Client: How does a nanobody grip a site that mixes exposed strand backbone, greasy side chains and charges of both signs? My target is a family 2 glycosyl transferase from Bacillales, possibly just one domain of it.

Target: MLPKVSIIIPFYNDPYVDQAIVSALYQTYPNVEIIVVDDGSTKHQDVIAPYRSRIIYLGKANGGTGSALNYGIKMATGKYVA

Starting nanobody: QVQLVESGGGVVQTGDSLMLSCTVSGHTSSIKTMGWFRQTPRKQREFVAAINTIDDETIYGNSVKGRFTVSRDNAKNMVYLRMNSLKPEDTAVYFCAVANVKISGIVRELLFDYWGQGTQVTVSS

In silico complex, binder last:
Amino acid sequence: MLPKVSIIIPFYNDPYVDQAIVSALYQTYPNVEIIVVDDGSTKHQDVIAPYRSRIIYLGKANGGTGSALNYGIKMATGKYVA
Amino acid sequence: QVQLVESGGGVVQTGDSLMLSCTVSGHTSSIKTMGWFRQTPRKQREFVAAINTIDDETIYGNSVKGRFTVSRDNAKNMVYLRMNSLKPEDTAVYFCAVANVKISGIVRELLFDYWGQGTQVTVSS
Repeated sequence: MLPKVSIIIPFYNDPYVDQAIVSALYQTYPNVEIIVVDDGSTKHQDVIAPYRSRIIYLGKANGGTGSALNYGIKMATGKYVA
Repeated sequence: QVQLVESGGGVVQTGDSLMLSCTVSGHTSSIKTMGWFRQTPRKQREFVAAINTIDDETIYGNSVKGRFTVSRDNAKNMVYLRMNSLKPEDTAVYFCAVANVKISGIVRELLFDYWGQGTQVTVSS
């Protein structure tokens, strides 16, 4: 059995966050969960819409990239986190 | 520091409607998602429905989509679940839950911070 890997993607007003999501979805490792942590974005949330059914999206108040990563790690269920 | 109390459960017949209510009290200013889960014996809790407090975006589990409606009353700090066209498969303990973050996409029980004690819904043939 392959252990689960959690991929944490912090997001704050990045119009290219979909590229990070697509990169994670194209991993050849089969057992992944993708967690997008929106650090209080005010724009570009719409670029995530095509991928919503394949990710966990968490929106929080802006606290910086470190706080977004920490929150994603807290919510991860994988044995390994990337 | 947050308390949730479900009400409205009971025994109904196949095809009936029922509305569940959840009163949310305590330190509620940080709550961004309110939702409903359900559990039968020996099964994991199943996501039913959720509503985000900022934009009222709703999310439904596949087994209830089109039949159940989640809504809320901000002034009363209440969240509701209107259940229509009930089936025996809907028999479960229904739990209210809230989270301090907006949740969308895949919804899991571990994402929620506070839970109610549950209310039983039984749907007879």

Consultant: It has to pair hydrogen-bonding groups while covering nonpolar surface. Here the binder's CDR3 runs along a target strand, with residues 102, 104 and 106 bonding backbone to backbone with the target's Gly59, Tyr57 and Ile55. The binder's Glu57 and Arg108 form salt bridges with the target's Arg52 and Glu33. Numbering is sequential along each chain, not an antibody scheme. Every structure and outcome here is a computed prediction, untested by experiment.

Client: Let's compare each mutant with the incumbent, the best design so far. What about Ser104 to Tyr in CDR3?

Consultant: The predicted effect is negative. Serine hydrogen-bonds to the target's Arg52 and lies against its Tyr57. The mutant has no reliable pose, so I can only suspect that a rigid ring fits poorly there.

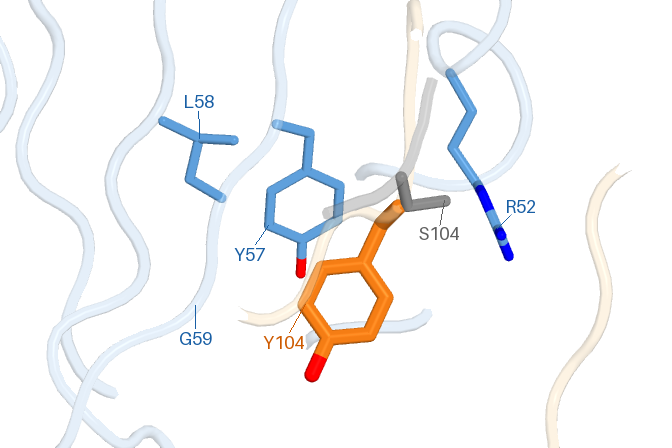
Ser104 to Tyr near Arg52, Tyr57, Leu58 and Gly59, with the old side chain gray, the new one orange and target residues blue. Throughout, dashed lines are the polar contacts of just the one model drawn; the discussion ignores those that don't recur across predictions.

Client: And Ile106 to Thr, further along the loop?

Consultant: That is predicted to impair binding severely. Isoleucine rests on the target's Ser53, Arg54, Ile55 and Ile56, whereas the mutant cannot be placed with confidence. Threonine is also branched, but smaller and polar, so the lost hydrocarbon probably matters.

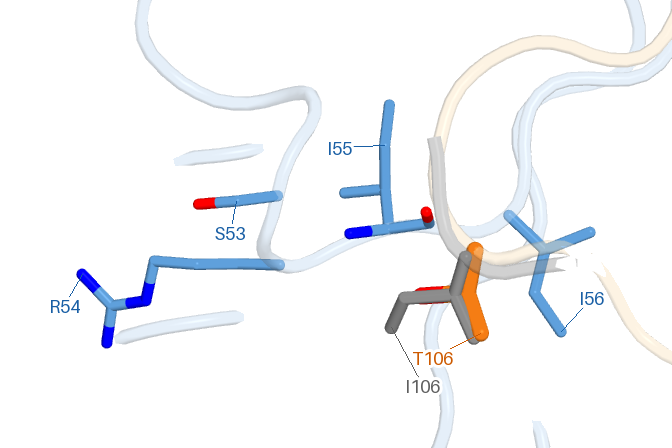
Ile106 to Thr, overlaid on the earlier pose, beside the target's Ser53, Arg54, Ile55 and Ile56.

Client: Lys102 to Tyr together with Ile106 to Gly?

Consultant: The modelled interaction gets much weaker. Lysine lies against the target's Tyr57 and Gly59, and glycine has no side chain to replace isoleucine's packing. With two mutations and an uncertain pose, I cannot divide the blame.

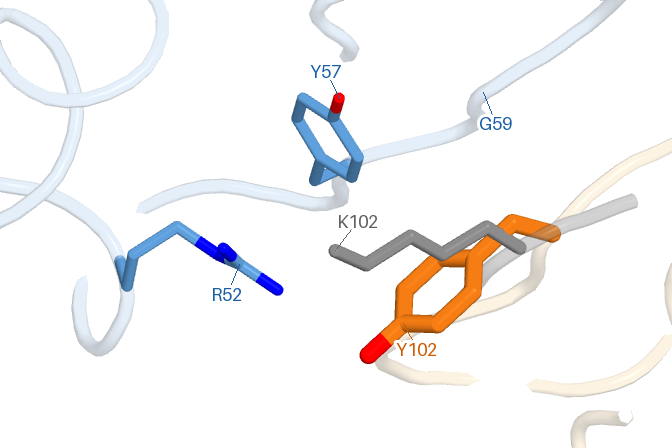
Lys102 to Tyr with the target's Arg52, Tyr57 and Gly59.

Client: What does Lys102 to Phe do alone?

Consultant: It is predicted to impair binding. Phenylalanine keeps the backbone bond and packing at the target's Gly59 but loses contact with Tyr57. A flexible chain with a polar tip may suit this spot better than a ring.

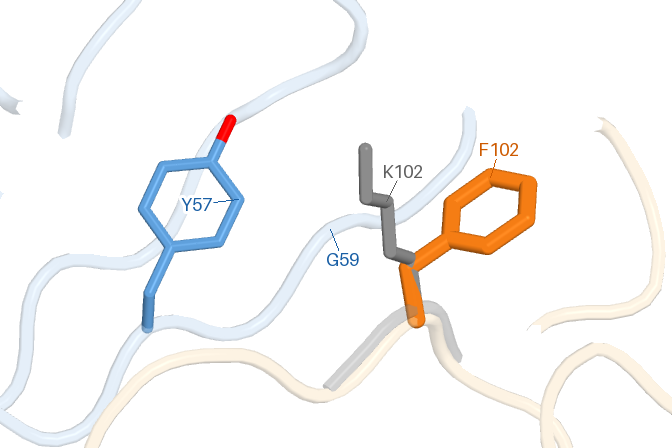
Lys102 to Phe beside the target's Tyr57 and Gly59.

Client: Val101 to Lys with Ser104 to Met?

Consultant: Their predicted effect is negative. Valine touches the target's Tyr71, and lysine additionally reaches Leu58 and Met75, bringing a charge toward greasy surface. Methionine lies against the target's Arg52 without serine's hydrogen bond, while the binder's Leu111 loses the target's Ile56. Either mutation could be responsible.

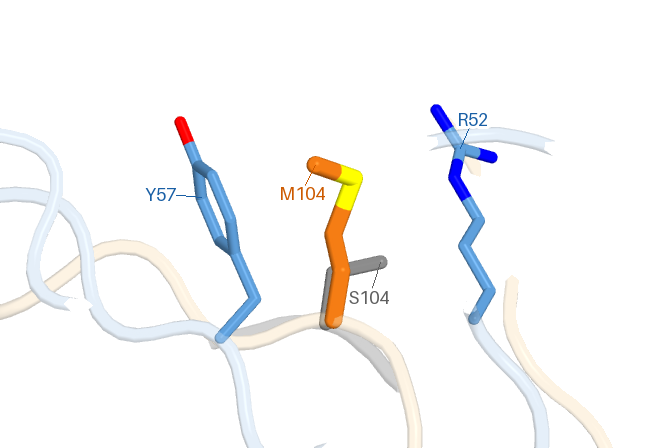
Ser104 to Met beside the target's Arg52 and Tyr57.

Client: How about Leu110 to Thr, also in CDR3?

Consultant: This is predicted to improve binding, and the mutant becomes the incumbent. Both side chains only graze the target's Met75 and Thr77. The binder's Arg108 shifts, however, giving up the target's Ile56 and Thr77, bonding to the backbone of Met75 and moving away from the like-charged Lys4. The benefit may therefore be indirect.

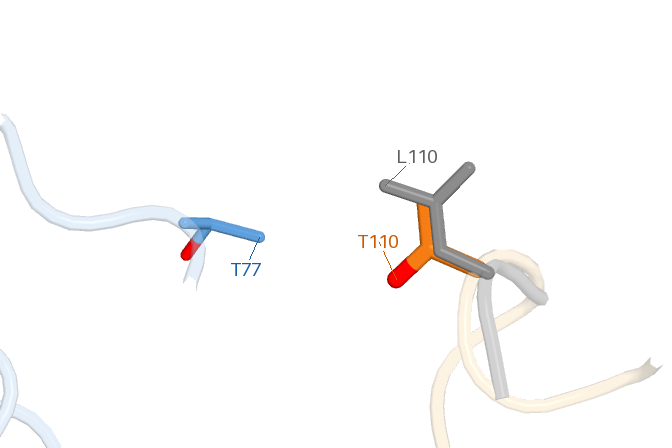
Leu110 to Thr near the target's Thr77.

Client: With Thr110 in place, Ser104 to Gly plus Gly105 to Ala?

Consultant: The modelled interaction gets weaker. Gly104 keeps the backbone bond to the target's Tyr57 but no longer packs there, and Ala105 merely brushes Arg52. The binder's Ile106 loses its backbone bond to the target's Ile55, and Leu111 its contact with Ile56. Shifting the glycine may distort the loop.

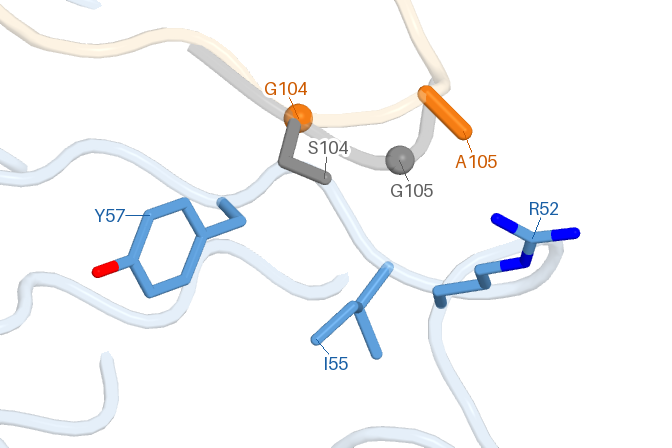
Ser104 to Gly and Gly105 to Ala near the target's Arg52, Ile55 and Tyr57.

Client: What about Asp55 to Asn in CDR2, with Val101 to Pro, Ile106 to Ser and Leu111 to Phe?

Consultant: The predicted effect is strongly negative. The binder's residue 55 has no lasting contact either way, Pro101 still meets the target's Tyr71, and Phe111 covers Ile56, Leu58 and Met75 as leucine does. Ser106 keeps its backbone bond but loses all packing, making it my main suspect among the four.

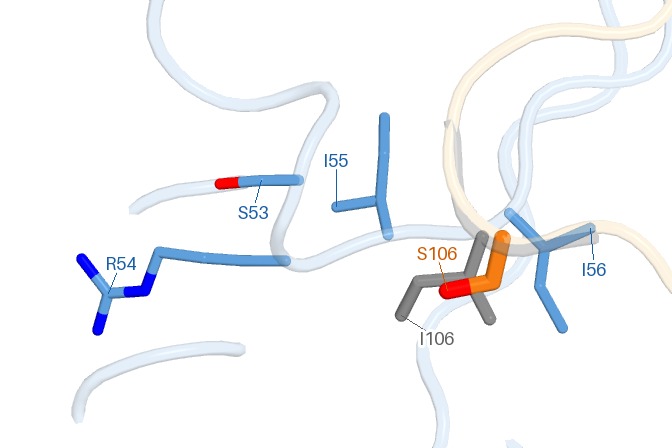
Ile106 to Ser beside the target's Ser53, Arg54, Ile55 and Ile56.

Client: Ser30 to Gly, over in CDR1?

Consultant: The predicted effect is neutral. Neither residue makes lasting contact with the target, and the incumbent stays.

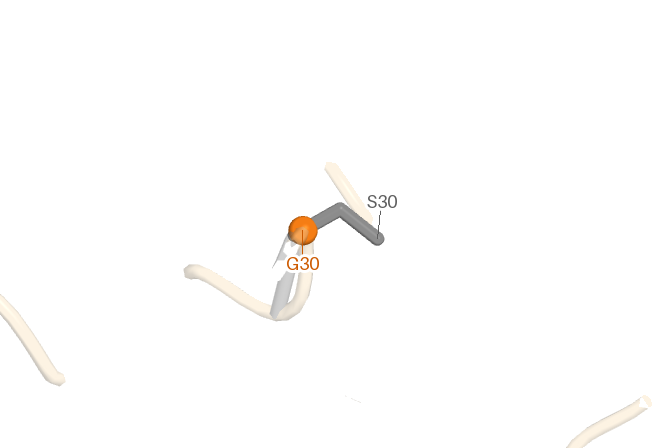
Ser30 to Gly, with no target residue close enough to be drawn.

Client: Suppose we combine Val101 to Pro, Lys102 to Tyr, Ile106 to Gly and Leu111 to Phe.

Consultant: That set is predicted to impair binding. Pro101 and Phe111 retain their predecessors' partners, and Tyr102 still meets the target's Tyr57. But Gly106 loses its packing and backbone bond, and the binder's Glu57 loses its salt bridge to the target's Arg52. A new contact from the binder's Ile103 to the target's Leu58 apparently cannot compensate.

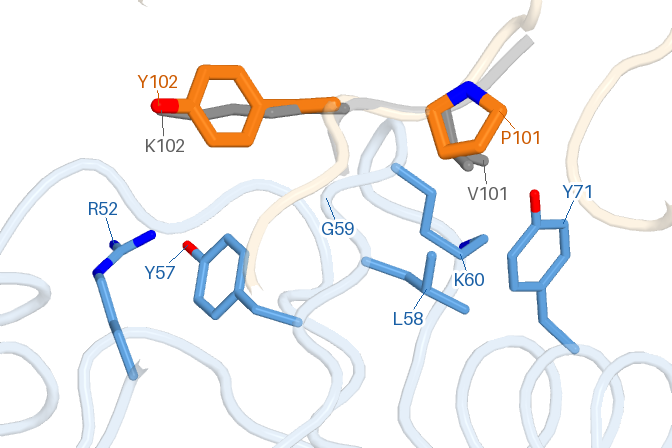
Lys102 to Tyr and Val101 to Pro, with target residues including Tyr57, Gly59, Lys60 and Tyr71.

Client: And Lys102 to Tyr with Ile106 to Val?

Consultant: The modelled interaction gets weaker. Tyrosine preserves lysine's contacts, while valine, one carbon shorter than isoleucine, holds the target's Arg54, Ile55 and Ile56 but misses Ser53. The salt bridge to the target's Arg52 also disappears. Valine's shorter reach may contribute, though it is not tested alone.

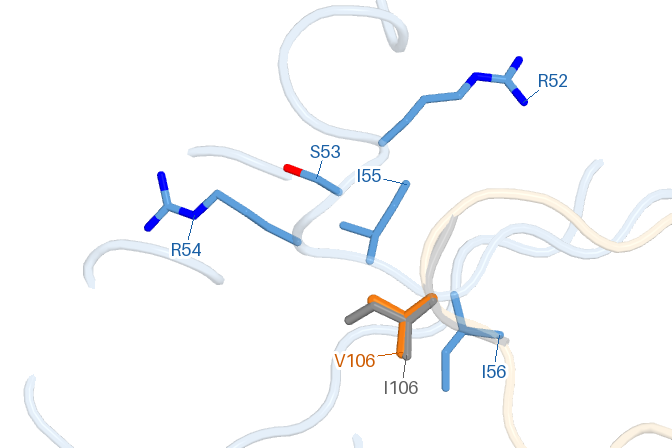
Ile106 to Val beside the target's Arg52, Ser53, Arg54, Ile55 and Ile56.

Client: Ser104 to Asn with Leu111 to Phe?

Consultant: The predicted effect is positive, so both are carried forward. Asparagine's amide hydrogen-bonds to the target's Arg52, which the incumbent's serine no longer does, and packs against it too. Phenylalanine offers a broader nonpolar face to the target's Ile56, Leu58 and Met75. Either could help, even though the binder's Arg108 returns toward the target's Lys4.

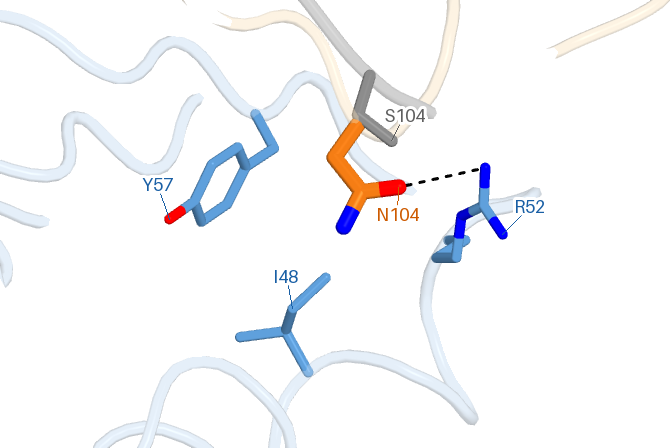
Ser104 to Asn near the target's Ile48, Arg52 and Tyr57.

Client: From there, Asn104 to Lys?

Consultant: Predicted binding is essentially unchanged, so asparagine stays. Lysine keeps the contacts with the target's Tyr57, reaches Ile48 and holds Arg52 through a backbone hydrogen bond. Its flexibility may let it keep its charge away from that arginine.

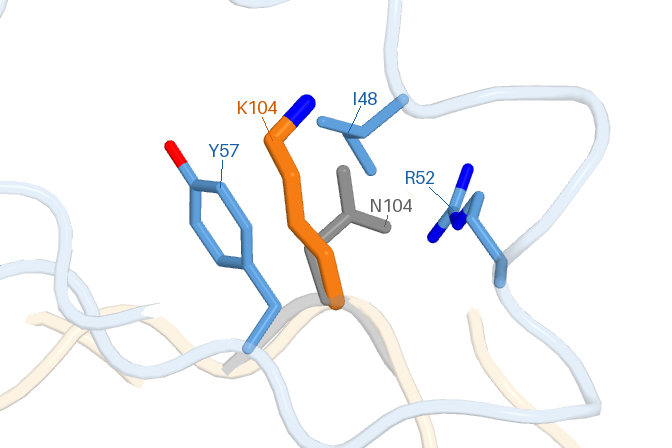
Asn104 to Lys near the target's Ile48, Arg52 and Tyr57.

Client: What if Asn104 to Lys comes with Ser30 to Gly, Glu57 to Asp and Lys102 to Gln?

Consultant: The modelled interaction gets stronger, and all four enter the incumbent. The binder's Asp57 forms a salt bridge with the target's Arg52, which glutamate has been only grazing. Gln102 keeps the backbone bond to the target's Gly59, Lys104 holds Arg52 and Tyr57, and Gly30 stays clear. Since the mutations at 30 and 104 are neutral alone, I suspect Asp57 or Gln102, but neither is isolated.

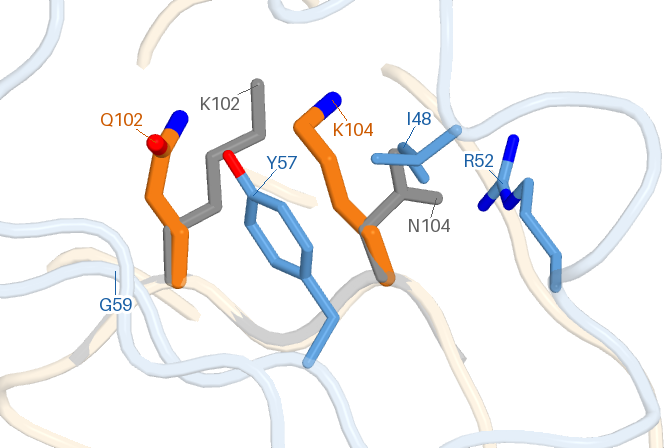
Asn104 to Lys and Lys102 to Gln with the target's Ile48, Arg52, Tyr57 and Gly59.

Client: Now Gly30 to Ser, Asp57 to Glu, Gln102 to Tyr and Lys104 to Ser?

Consultant: Together they are predicted to impair binding. Ser30 stays clear, Glu57 keeps the salt bridge, Ser104 hydrogen-bonds to the target's Arg52, and Tyr102 adds packing on Tyr57 and Gly59. The binder's Ile106 does lose the target's Ser53, but the contacts offer little explanation.

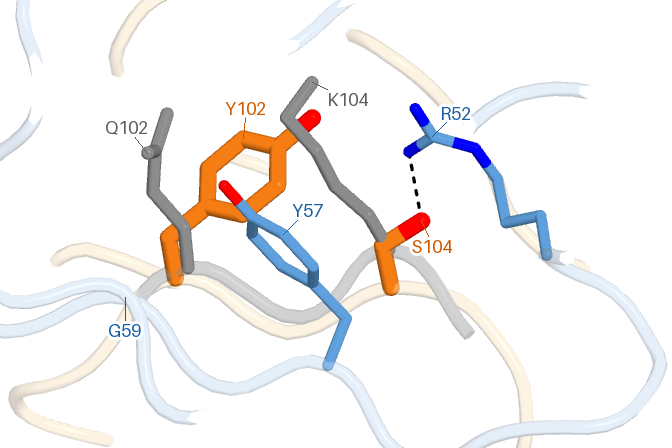
Lys104 to Ser and Gln102 to Tyr beside the target's Arg52, Tyr57 and Gly59.

Client: Ile106 to Tyr?

Consultant: The modelled interaction gets far weaker. Residue 106 bonds to the backbone of the target's Arg52 and Ile55, but its packing from Ser53 to Ile56 vanishes. A new salt bridge from the binder's Lys104 to the target's Asp38 does not rescue it. The spot seems to need aliphatic shape more than bulk.

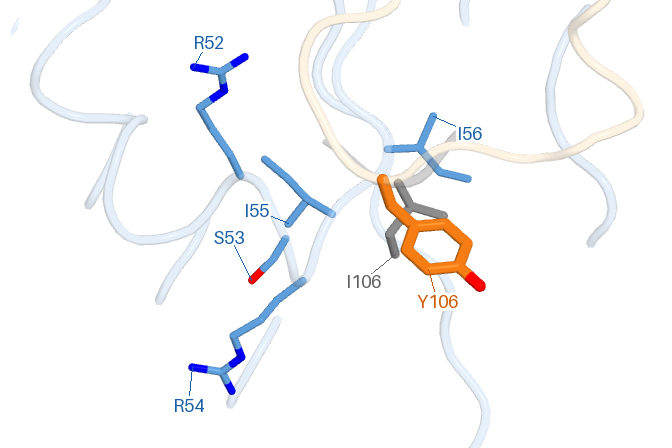
Ile106 to Tyr beside the target's Arg52, Ser53, Arg54, Ile55 and Ile56.

Client: Thr58 to Ile in CDR2, with Ile103 to Gln, Gly105 to Leu and Phe111 to Trp?

Consultant: The predicted effect is heavily negative, and no dependable pose emerges. The first three positions only skim the target in the incumbent, while Phe111 sits on its hydrophobic patch. Leucine or tryptophan could crowd the interface, but that is conjecture.

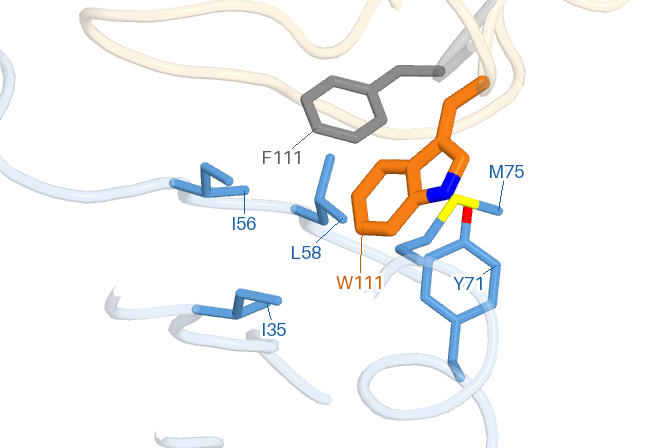
Phe111 to Trp, overlaid on the earlier pose, with the target's Ile35, Ile56, Leu58, Tyr71 and Met75.

Client: Phe111 to Val by itself?

Consultant: Binding is predicted to be impaired. Valine keeps the target's Leu58 but loses Ile56 and Met75, although the binder's Arg108 picks up contacts with both. Valine appears too short to span the patch.

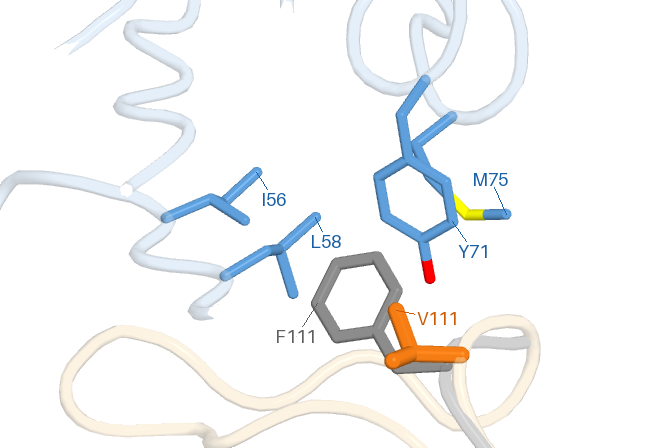
Phe111 to Val with the target's Ile56, Leu58, Tyr71 and Met75.

Client: And Gly105 to Thr?

Consultant: The modelled interaction becomes much weaker. Unlike glycine, threonine packs against the target's Arg52 and Tyr57 and bonds to the backbone of Ile55 and Tyr57. Yet the binder's Asp57 loses its salt bridge, Val101 loses the target's Gly59, and Ile106 loses Ser53. A side chain here probably pushes the loop out of its preferred seat.

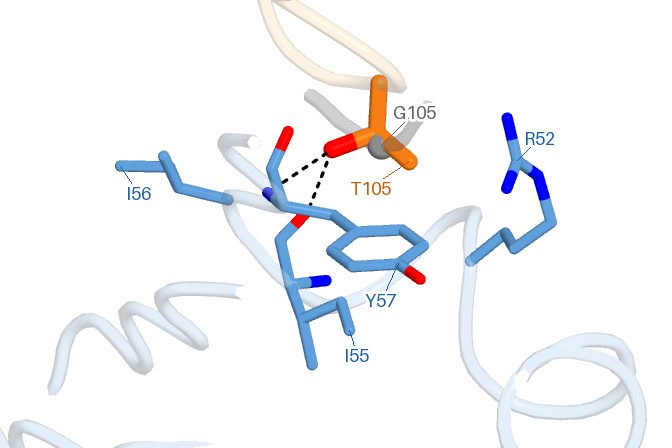
Gly105 to Thr beside the target's Arg52, Ile55, Ile56 and Tyr57.

Client: Which design comes out best overall?

Consultant: The one carrying Gly30, Asp57, Gln102, Lys104, Thr110 and Phe111. It has a confidently modelled interface and is predicted to bind far better than the starting nanobody.

Final design: QVQLVESGGGVVQTGDSLMLSCTVSGHTSGIKTMGWFRQTPRKQREFVAAINTIDDDTIYGNSVKGRFTVSRDNAKNMVYLRMNSLKPEDTAVYFCAVANVQIKGIVRETFFDYWGQGTQVTVSS

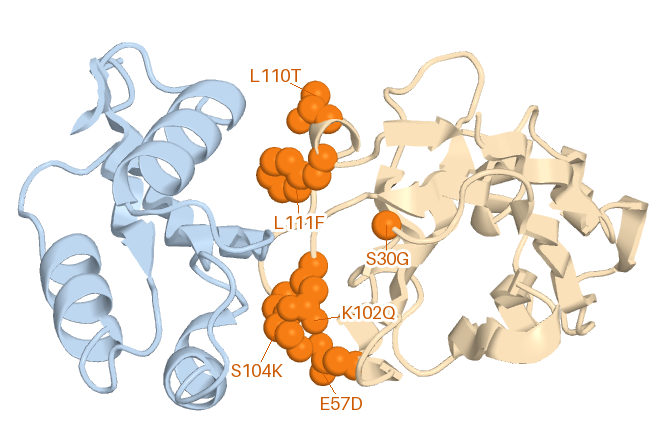
The whole final complex, with the target pale blue, the binder pale orange and side chains that differ from the start as orange spheres.

Client: So what does this target want from a binder?

Consultant: The predictions favor a CDR3 whose residues 102, 104 and 106 pair with the target's backbone at Gly59, Tyr57 and Ile55. On the binder, they favor isoleucine at 106, glycine at 105, and leucine or phenylalanine at 111 to span the target's Ile56, Leu58 and Met75, with Val101 against the target's Tyr71. Polar, nonaromatic side chains suit 102 and 104, and threonine beats leucine at 110. The best design also pairs the binder's Asp57 and Arg108 with the target's Arg52 and Glu33.

The predictions argue against rings at 102 or 104, smaller or aromatic residues at 106, a side chain at 105 and a short one at 111. Extra contacts are not favored when they cost the loop its existing fit.